# Editing a minibinder against a DUF4136 protein

The target is a DUF4136 domain-containing protein from Flavobacteriaceae.

Target sequence: MKFIPFLLFFLILTSCNAPQAVYDYDQQINFSQYQTFDIYPDLRTGLSQLDEERLIKSARHQLQNKSLSHSTNPDLYLNIYSEEYRQQSDSRLGIGVGGGSRNVGVGVSGGIPLGGPETYLRLTFDLIDAKTDALVWQAVVESSFDLNASPTERQKRFDQIVQKALAGYPPKR

Starting binder sequence: SLLGAMEYLLYRIEMLIEYIRNFREMMRRRRARRGGSGELTPEEREEVRSFRRTVRNEMEQLARMKRRIIKKFEELLAAQ

A model of the two together, with the target as the first chain:
């Protein structure tokens, strides 16, 4: 009985390494209208060429699990951009987290990972209506990222980040 | 549409401006906590390098978005 509070406390501490996301969307949009997607023209994420390819491969694959098909004449474009930072716990240090941004206040619910300073990525996923060019949906995902990870480990981390991003698509009513 | 593309570009510009302001404020607060003196730590030097890369990459993306808007405008004129 006296050890149960300590066990619950430890469980809270150990659950801190998952990617964290904040979502936003245009509430007037019926997302059922969207059937096809493509990558935003001339996309540059700011990642290395190899990591960008890993990220885009994951995003293409997982968007198809959201009932969207690839098309060169799409309903939606996906744009992605990244910010790299180290030992930051302040979510105000990303492009999507300015003073007027709805992304301000995404807490690092997992806190700083154990084991000292690490690189963090903030990845912003924009879905843009291809006819209107309007931003209709956004996810901002923060994640730790091991710069020394193997190619396989890097791919798995991007899969987790993209899975977290797309968990908010389509947005609930 | 041309209007939608312009609004998206303006949104991205506003986000970049906010990012720059927030970075400057963060660095000012850290300096104030040190009593307004002292060199940047190695960690802070890396944060400045990362900030500069982020701003450069975003400026390049904004330039590409601008060219896309110009192309849409030219297509609109050609359709008239």
């Amino acid at each position: 009985m006296k050890f149960i509070p300590f066990l619950l406390f430890f469980l809270i501490l150990t659950s801190c390494n998952a990617p964290q996301a904040v979502y936003d969307y245009d509430q007037q949009i019926n997302f059922s209208q969207y059937q096809t997607f493509d990558i935003y023209p001339d996309l540059r994420t700011g990642l290395s060429q190899l990591d960008e390819e890993r990220l885009i491969k994951s995003a293409r694959h997982q968007l198809q699990n959201k009932s969207l098909s690839h098309s060169t004449n799409p309903d939606l474009y996906l744009n992605i951009y990244s910010e790299e930072y180290r030992q930051q716990s302040d979510s105000r240090l990303g492009i999507g987290v300015g003073g007027g941004s709805r992304n301000v206040g995404v807490g690092v619910s997992g806190g700083i990972p154990l084991g000292g300073p690490e690189t963090y990525l903030r990845l912003t996923f924009d879905l843009i209506d291809a006819k209107t060019d309007a931003l209709v949906w956004q996810a901002v995902v923060e994640s730790s990222f091991d710069l020394n990870a193997s190619p396989t480990e890097r791919q798995k981390r991007f899969d987790q980040i993209v899975q977290k991003a797309l968990a908010g698509y389509p947005p609930k009513r | 549409s041309l209007l939608g593309a312009m609004e998206y570009l303006l949104y991205r510009i506003e986000m970049l401006i906010e990012y720059i302001r927030n970075f400057r404020e963060m660095m000012r607060r850290r300096r104030a906590r040190r009593g307004g003196s002292g060199e940047l730590t190695p960690e802070e030097r890396e944060e400045v390098r990362s900030f500069r890369r982020t701003v450069r990459n975003e400026m390049e993306q904004l330039a590409r978005m601008k060219r896309r808007i110009i192309k849409k405008f030219e297509e609109l004129l050609a359709a008239q």

All structures and binding outcomes here are computed predictions, with no experiment behind them.

## The binder's helices and their contacts

The binder's Glu43, in helix 2, only grazes the target's Gln87. What does changing Glu43 to Asp do to affinity? Predicted affinity stays about level, so the starting design remains the parent sequence, the best so far. Asp grazes Gln87 too, suggesting that length matters little here. Elsewhere, the binder's Met26 leaves the target's Leu93.

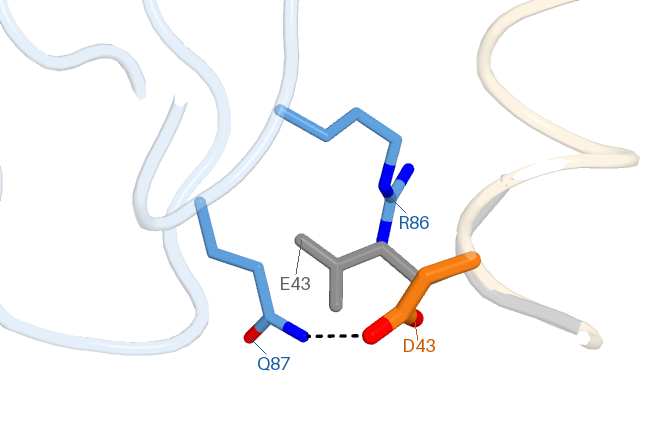
Glu43 to Asp near the target's Arg86 and Gln87, with the old side chain gray, the new one orange and target residues blue. In every panel, a dashed line is a polar contact in that particular model; the discussion ignores those that don't recur across predictions.

In helix 1, Arg12 rests against the target's Tyr81. Would you regret ordering Arg12 to Tyr? Probably, since predicted binding gets worse. The variant has no reliable docked arrangement. A rigid, neutral ring may be a poor substitute for arginine's flexible, charged reach.

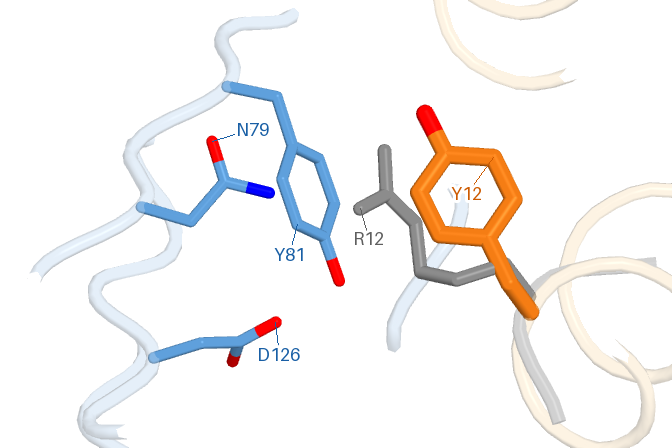
Arg12 to Tyr, overlaid on the parent's pose, with the target's Asn79, Tyr81 and Asp126.

Lys72, in helix 2, forms a salt bridge with the target's Asp133. Does Lys72 to Tyr improve affinity? No, predicted affinity drops. The binder's placement becomes uncertain, plausibly because tyrosine has no positive charge to offer the aspartate.

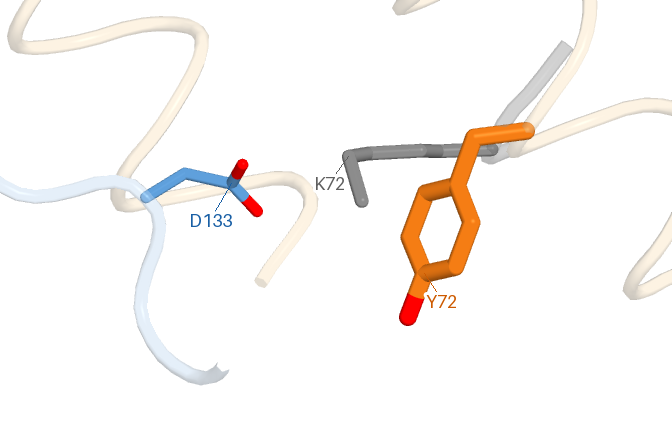
Lys72 to Tyr, overlaid on the parent's pose, with the target's Asp133.

Tyr8, in helix 1, hydrogen-bonds to the target's Asn79 and Asp126 and lies against Asp126, Ile128 and Leu135. What does Tyr8 to Arg do to binding? It weakens predicted binding, and no convincing complex emerges. Arginine can donate hydrogen bonds, but it probably cannot cover the greasy isoleucine and leucine as a ring does.

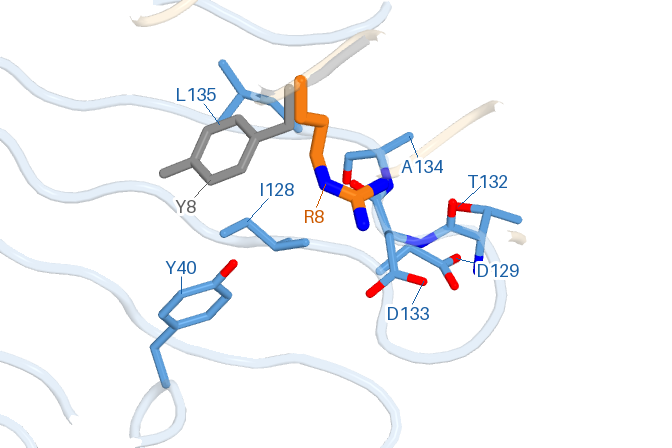
Tyr8 to Arg, overlaid on the parent's pose, with target residues including Ile128, Asp133 and Leu135.

Met15, also in helix 1, just brushes the target's Gly96. How does Met15 to Glu affect affinity? It reduces the predicted affinity. The pose becomes unreliable, which losing so faint a contact hardly explains. The added negative charge may be unwelcome.

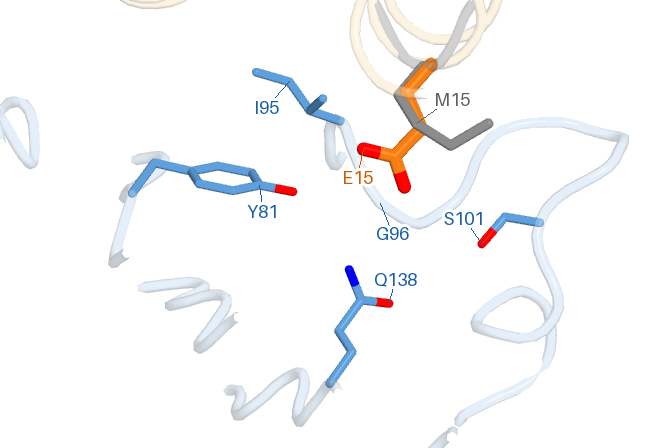
Met15 to Glu, overlaid on the parent's pose, with target residues including Tyr81, Ile95 and Gly96.

Glu46, in helix 2, leans on the target's Arg86. Is Glu46 to Pro an order you would regret? Not really: predicted binding is about the same, and the parent sequence stays. Proline makes no lasting target contact, but the binder shifts and its Glu60 pairs with the target's Arg44, perhaps offsetting the loss.

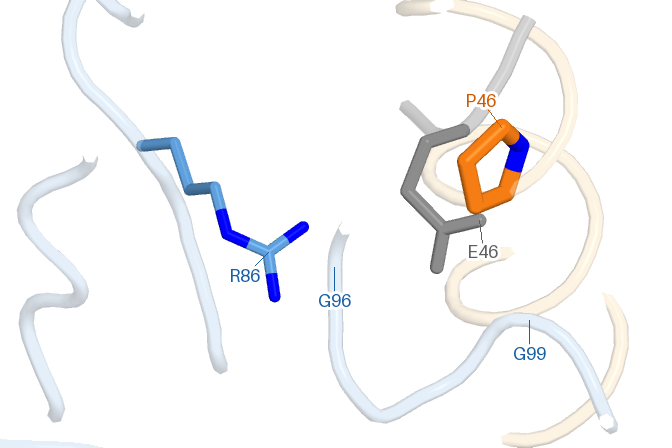
Glu46 to Pro with the target's Arg86, Gly96 and Gly99.

## The target's loop from Thr132 to Ala134

Gly4, early in helix 1, scarcely reaches the target's Thr132 and Asp133. Does Gly4 to Asn raise affinity? Yes, predicted affinity improves, and this variant becomes the parent sequence.

Asn4 hydrogen-bonds to the backbone of Thr132 and settles against Asp133 and Ala134, so its amide probably grips a loop that glycine could not. As the pose shifts, the binder's Glu14 forms a salt bridge with the target's Arg102, and its Asn57 meets the target's Gly46. In exchange, the binder's Ser1 loses some hydrogen bonding to the loop, and its Arg68 loses a salt bridge to Asp133.

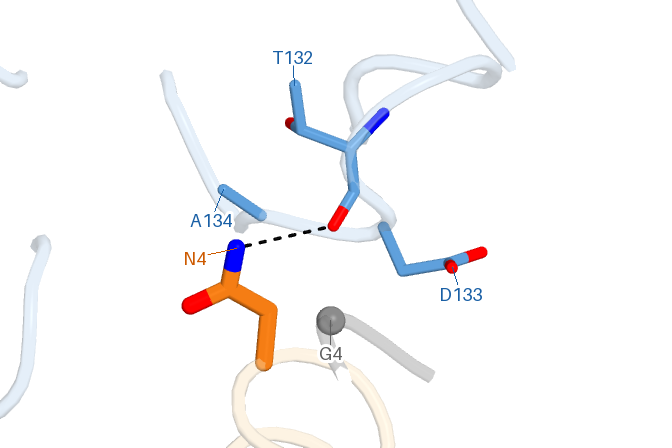
Gly4 to Asn with the target's Thr132, Asp133 and Ala134.

The binder's Asn4 now holds the backbone of the target's Thr132. What does Asn4 to Lys do to binding? Predicted binding weakens. Lysine still touches Asp133 and Ala134 but loses the hydrogen bond, and the pose shifts, parting the binder's Glu14 from the target's Arg102. Contact alone seems insufficient here, even with a positive charge near an aspartate.

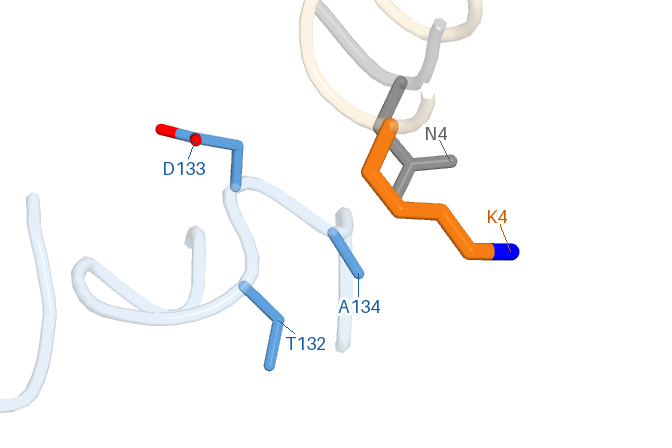
Asn4 to Lys with the target's Thr132, Asp133 and Ala134.

## Helix 2 and the far end of helix 1

Arg64, in helix 2, lies against the target's Asp42 and forms a salt bridge with it. What happens to affinity with Arg64 to Lys? Predicted affinity falls sharply, and the binder finds no dependable pose. Since the charge is preserved, arginine's broad, flat guanidinium group is probably what matters.

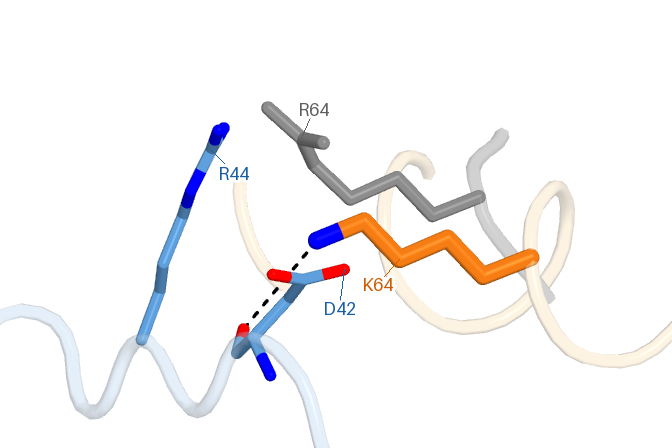
Arg64 to Lys with the target's Asp42 and Arg44.

Met26, in helix 1, has no consistent target contact in the current parent sequence. Would you regret ordering Met26 to Phe? Very likely, as predicted binding gets far worse. The docking becomes uncertain, and the contacts do not explain why.

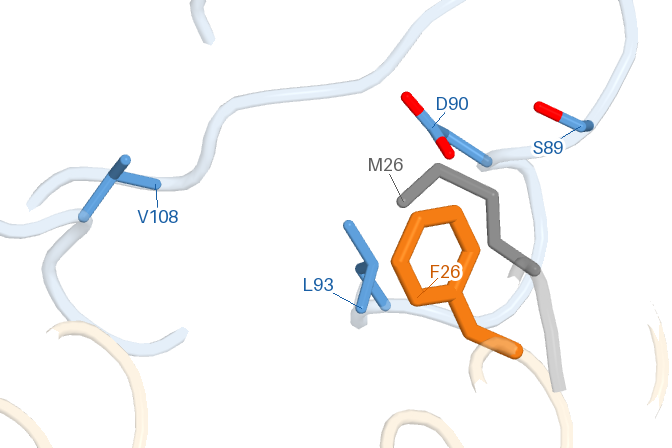
Met26 to Phe with the target's Ser89, Asp90, Leu93 and Val108.

Glu58, in helix 2, sits against the target's Tyr81. Does Glu58 to Asn improve affinity? Yes, affinity is predicted to rise, and the edit joins Asn4 in the parent sequence.

Asn58 hydrogen-bonds to the backbone of the target's Ser82. A short, neutral amide likely suits this strand because it can donate a hydrogen bond as well as accept one. The pose shifts, bringing the binder's Tyr19 onto the target's Tyr85, while its Glu14 packs less against the target's Arg102.

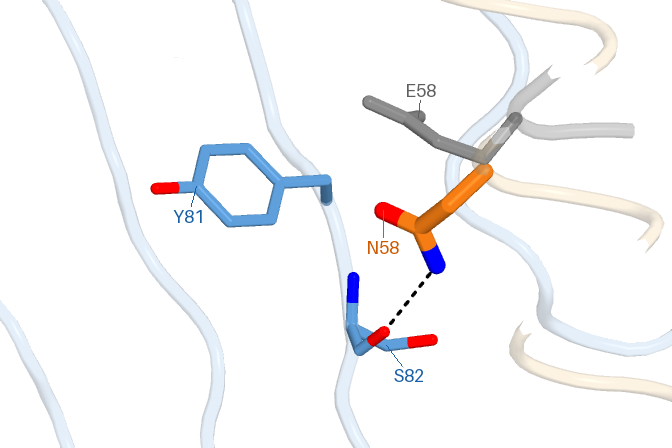
Glu58 to Asn with the target's Tyr81 and Ser82.

In this parent sequence, helix 2's Arg68 rests on the target's Pro41 and again forms a salt bridge with Asp133. What does Arg68 to Lys do to binding? It weakens the modelled binding. Lysine gives up those contacts and pairs with the target's Asp42 instead. Arginine's longer reach probably lets it join the Pro41 and Asp133 loops.

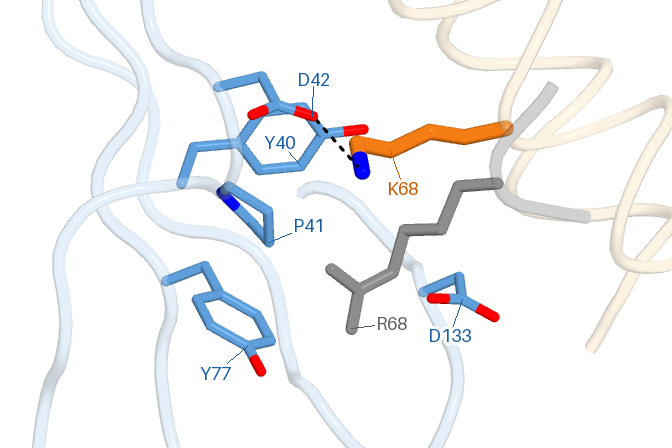
Arg68 to Lys with target residues including Pro41, Asp42 and Asp133.

## The strand bearing Asn79 and Tyr81, and neighboring loops

The binder's Met15 now lightly touches the target's Tyr81 and Glu83. What does Met15 to Asp do to affinity? It lowers the predicted affinity. Aspartate contacts Tyr81 and gains a salt bridge with the target's Arg102, but it also sits near the negative Glu83. Repulsion may contribute, and the earlier glutamate result likewise suggests that an acid suits this position poorly.

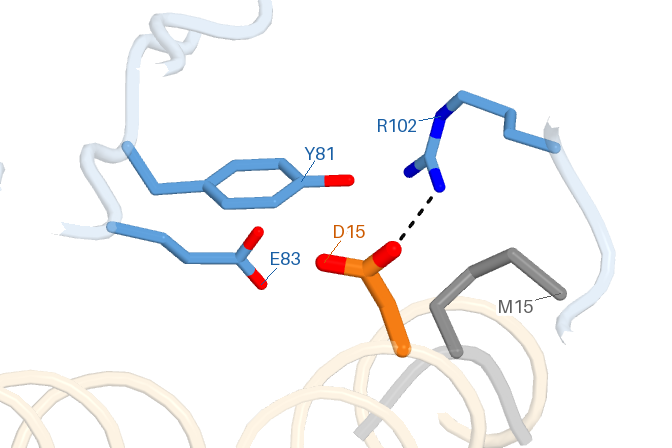
Met15 to Asp with the target's Tyr81, Glu83 and Arg102.

Met65, in helix 2, packs against the target's Tyr40. Is Met65 to Ile something you would regret ordering? No, predicted binding improves, and Ile65 is carried into the parent sequence. Isoleucine touches the same tyrosine, so the contacts leave the gain unexplained. A stiffer, branched hydrophobic side chain may simply fit the ring better.

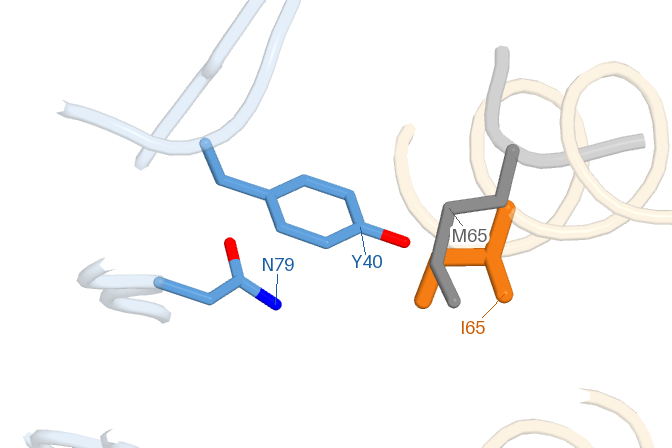
Met65 to Ile with the target's Tyr40 and Asn79.

The binder's Asn4 still bonds to the backbone of the target's Thr132 and touches Asp133 and Ala134. Does Asn4 to Ser improve affinity? No, computed affinity drops. Like lysine, serine keeps the packing but misses the hydrogen bond. Glycine lacks that bond too, which suggests that asparagine has the length and geometry this loop needs.

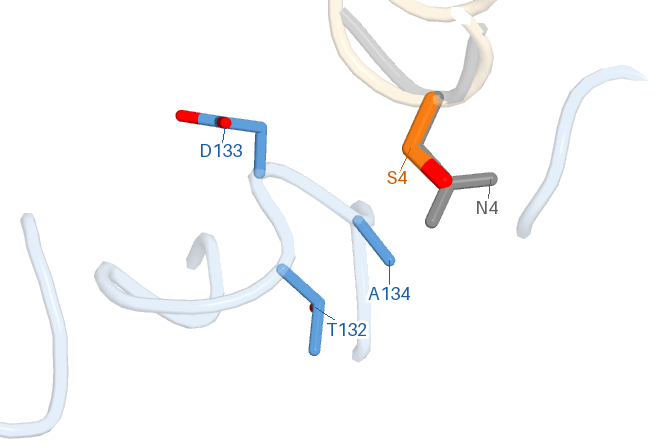
Asn4 to Ser with the target's Thr132, Asp133 and Ala134.

Gln61, in helix 2, hydrogen-bonds to the target's Asn79 and to the backbone of Arg44 and Ile80. What does Gln61 to Ala do to binding? Binding is expected to weaken. Alanine only rests against Arg44, and the likely cost is the amide that tied the target's loop and strand to the binder.

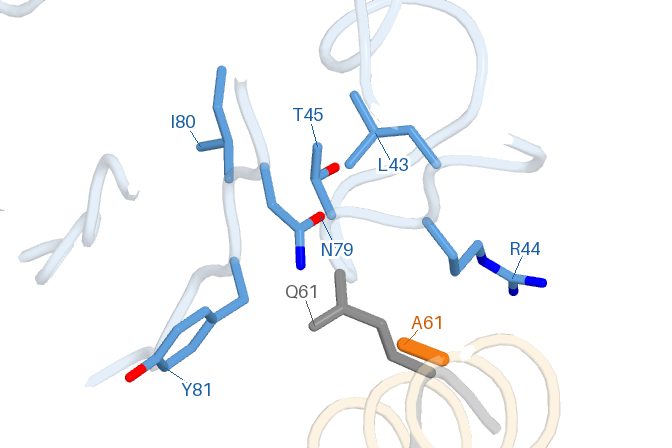
Gln61 to Ala with target residues including Arg44, Asn79 and Ile80.

The binder's Arg12 still lies on the target's Tyr81. How does Arg12 to Leu affect affinity? It greatly reduces the predicted affinity. Leucine keeps the Tyr81 contact, but the pose shifts. The binder's Tyr11 leaves the target's Leu135, its Gln61 loses the bond to Arg44, and its Lys72 stops packing against Asp133. Since tyrosine also fares poorly here, arginine's charge or reach may help hold the whole binder in position.

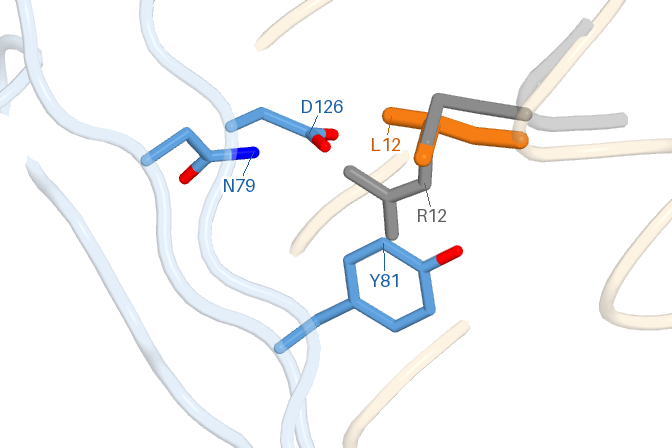
Arg12 to Leu with the target's Asn79, Tyr81 and Asp126.

## The complex as a whole

The best design combines Gly4 to Asn, Glu58 to Asn and Met65 to Ile. It is predicted to bind far better than the starting design, with a confidently modelled interface.

Final binder sequence: SLLNAMEYLLYRIEMLIEYIRNFREMMRRRRARRGGSGELTPEEREEVRSFRRTVRNNMEQLARIKRRIIKKFEELLAAQ

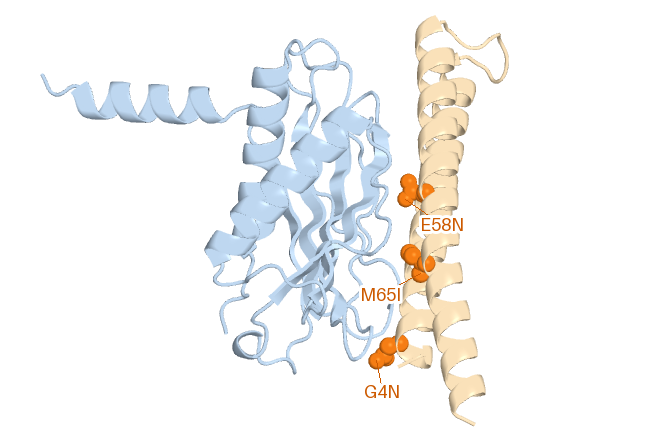
The final complex, with the target pale blue, the binder pale orange and side chains that differ from the start as orange spheres.

The predictions favor a binder that reaches this target's backbone with amides: Asn4 to the target's Thr132, Asn58 to Ser82, and Gln61 to Arg44 and Ile80. They favor the binder's Tyr8 over the target's Ile128 and Leu135, with its hydroxyl near Asn79 and Asp126, and a branched hydrophobic Ile65 against the target's Tyr40.

Positive side chains also appear to carry the interface. The binder's Arg12 belongs against the target's Tyr81, Arg64 beside Asp42, and Arg68 and Lys72 beside Asp133. Binder positions 43 and 46 tolerate the edits tried.

The predictions argue against lysine at binder positions 64 and 68, lysine or serine at 4, tyrosine or leucine at 12, acids at 15, and phenylalanine at 26. Keeping a charge or gaining a salt bridge is no guarantee of better modelled binding, because this target seems to care just as much about each side chain's shape and reach.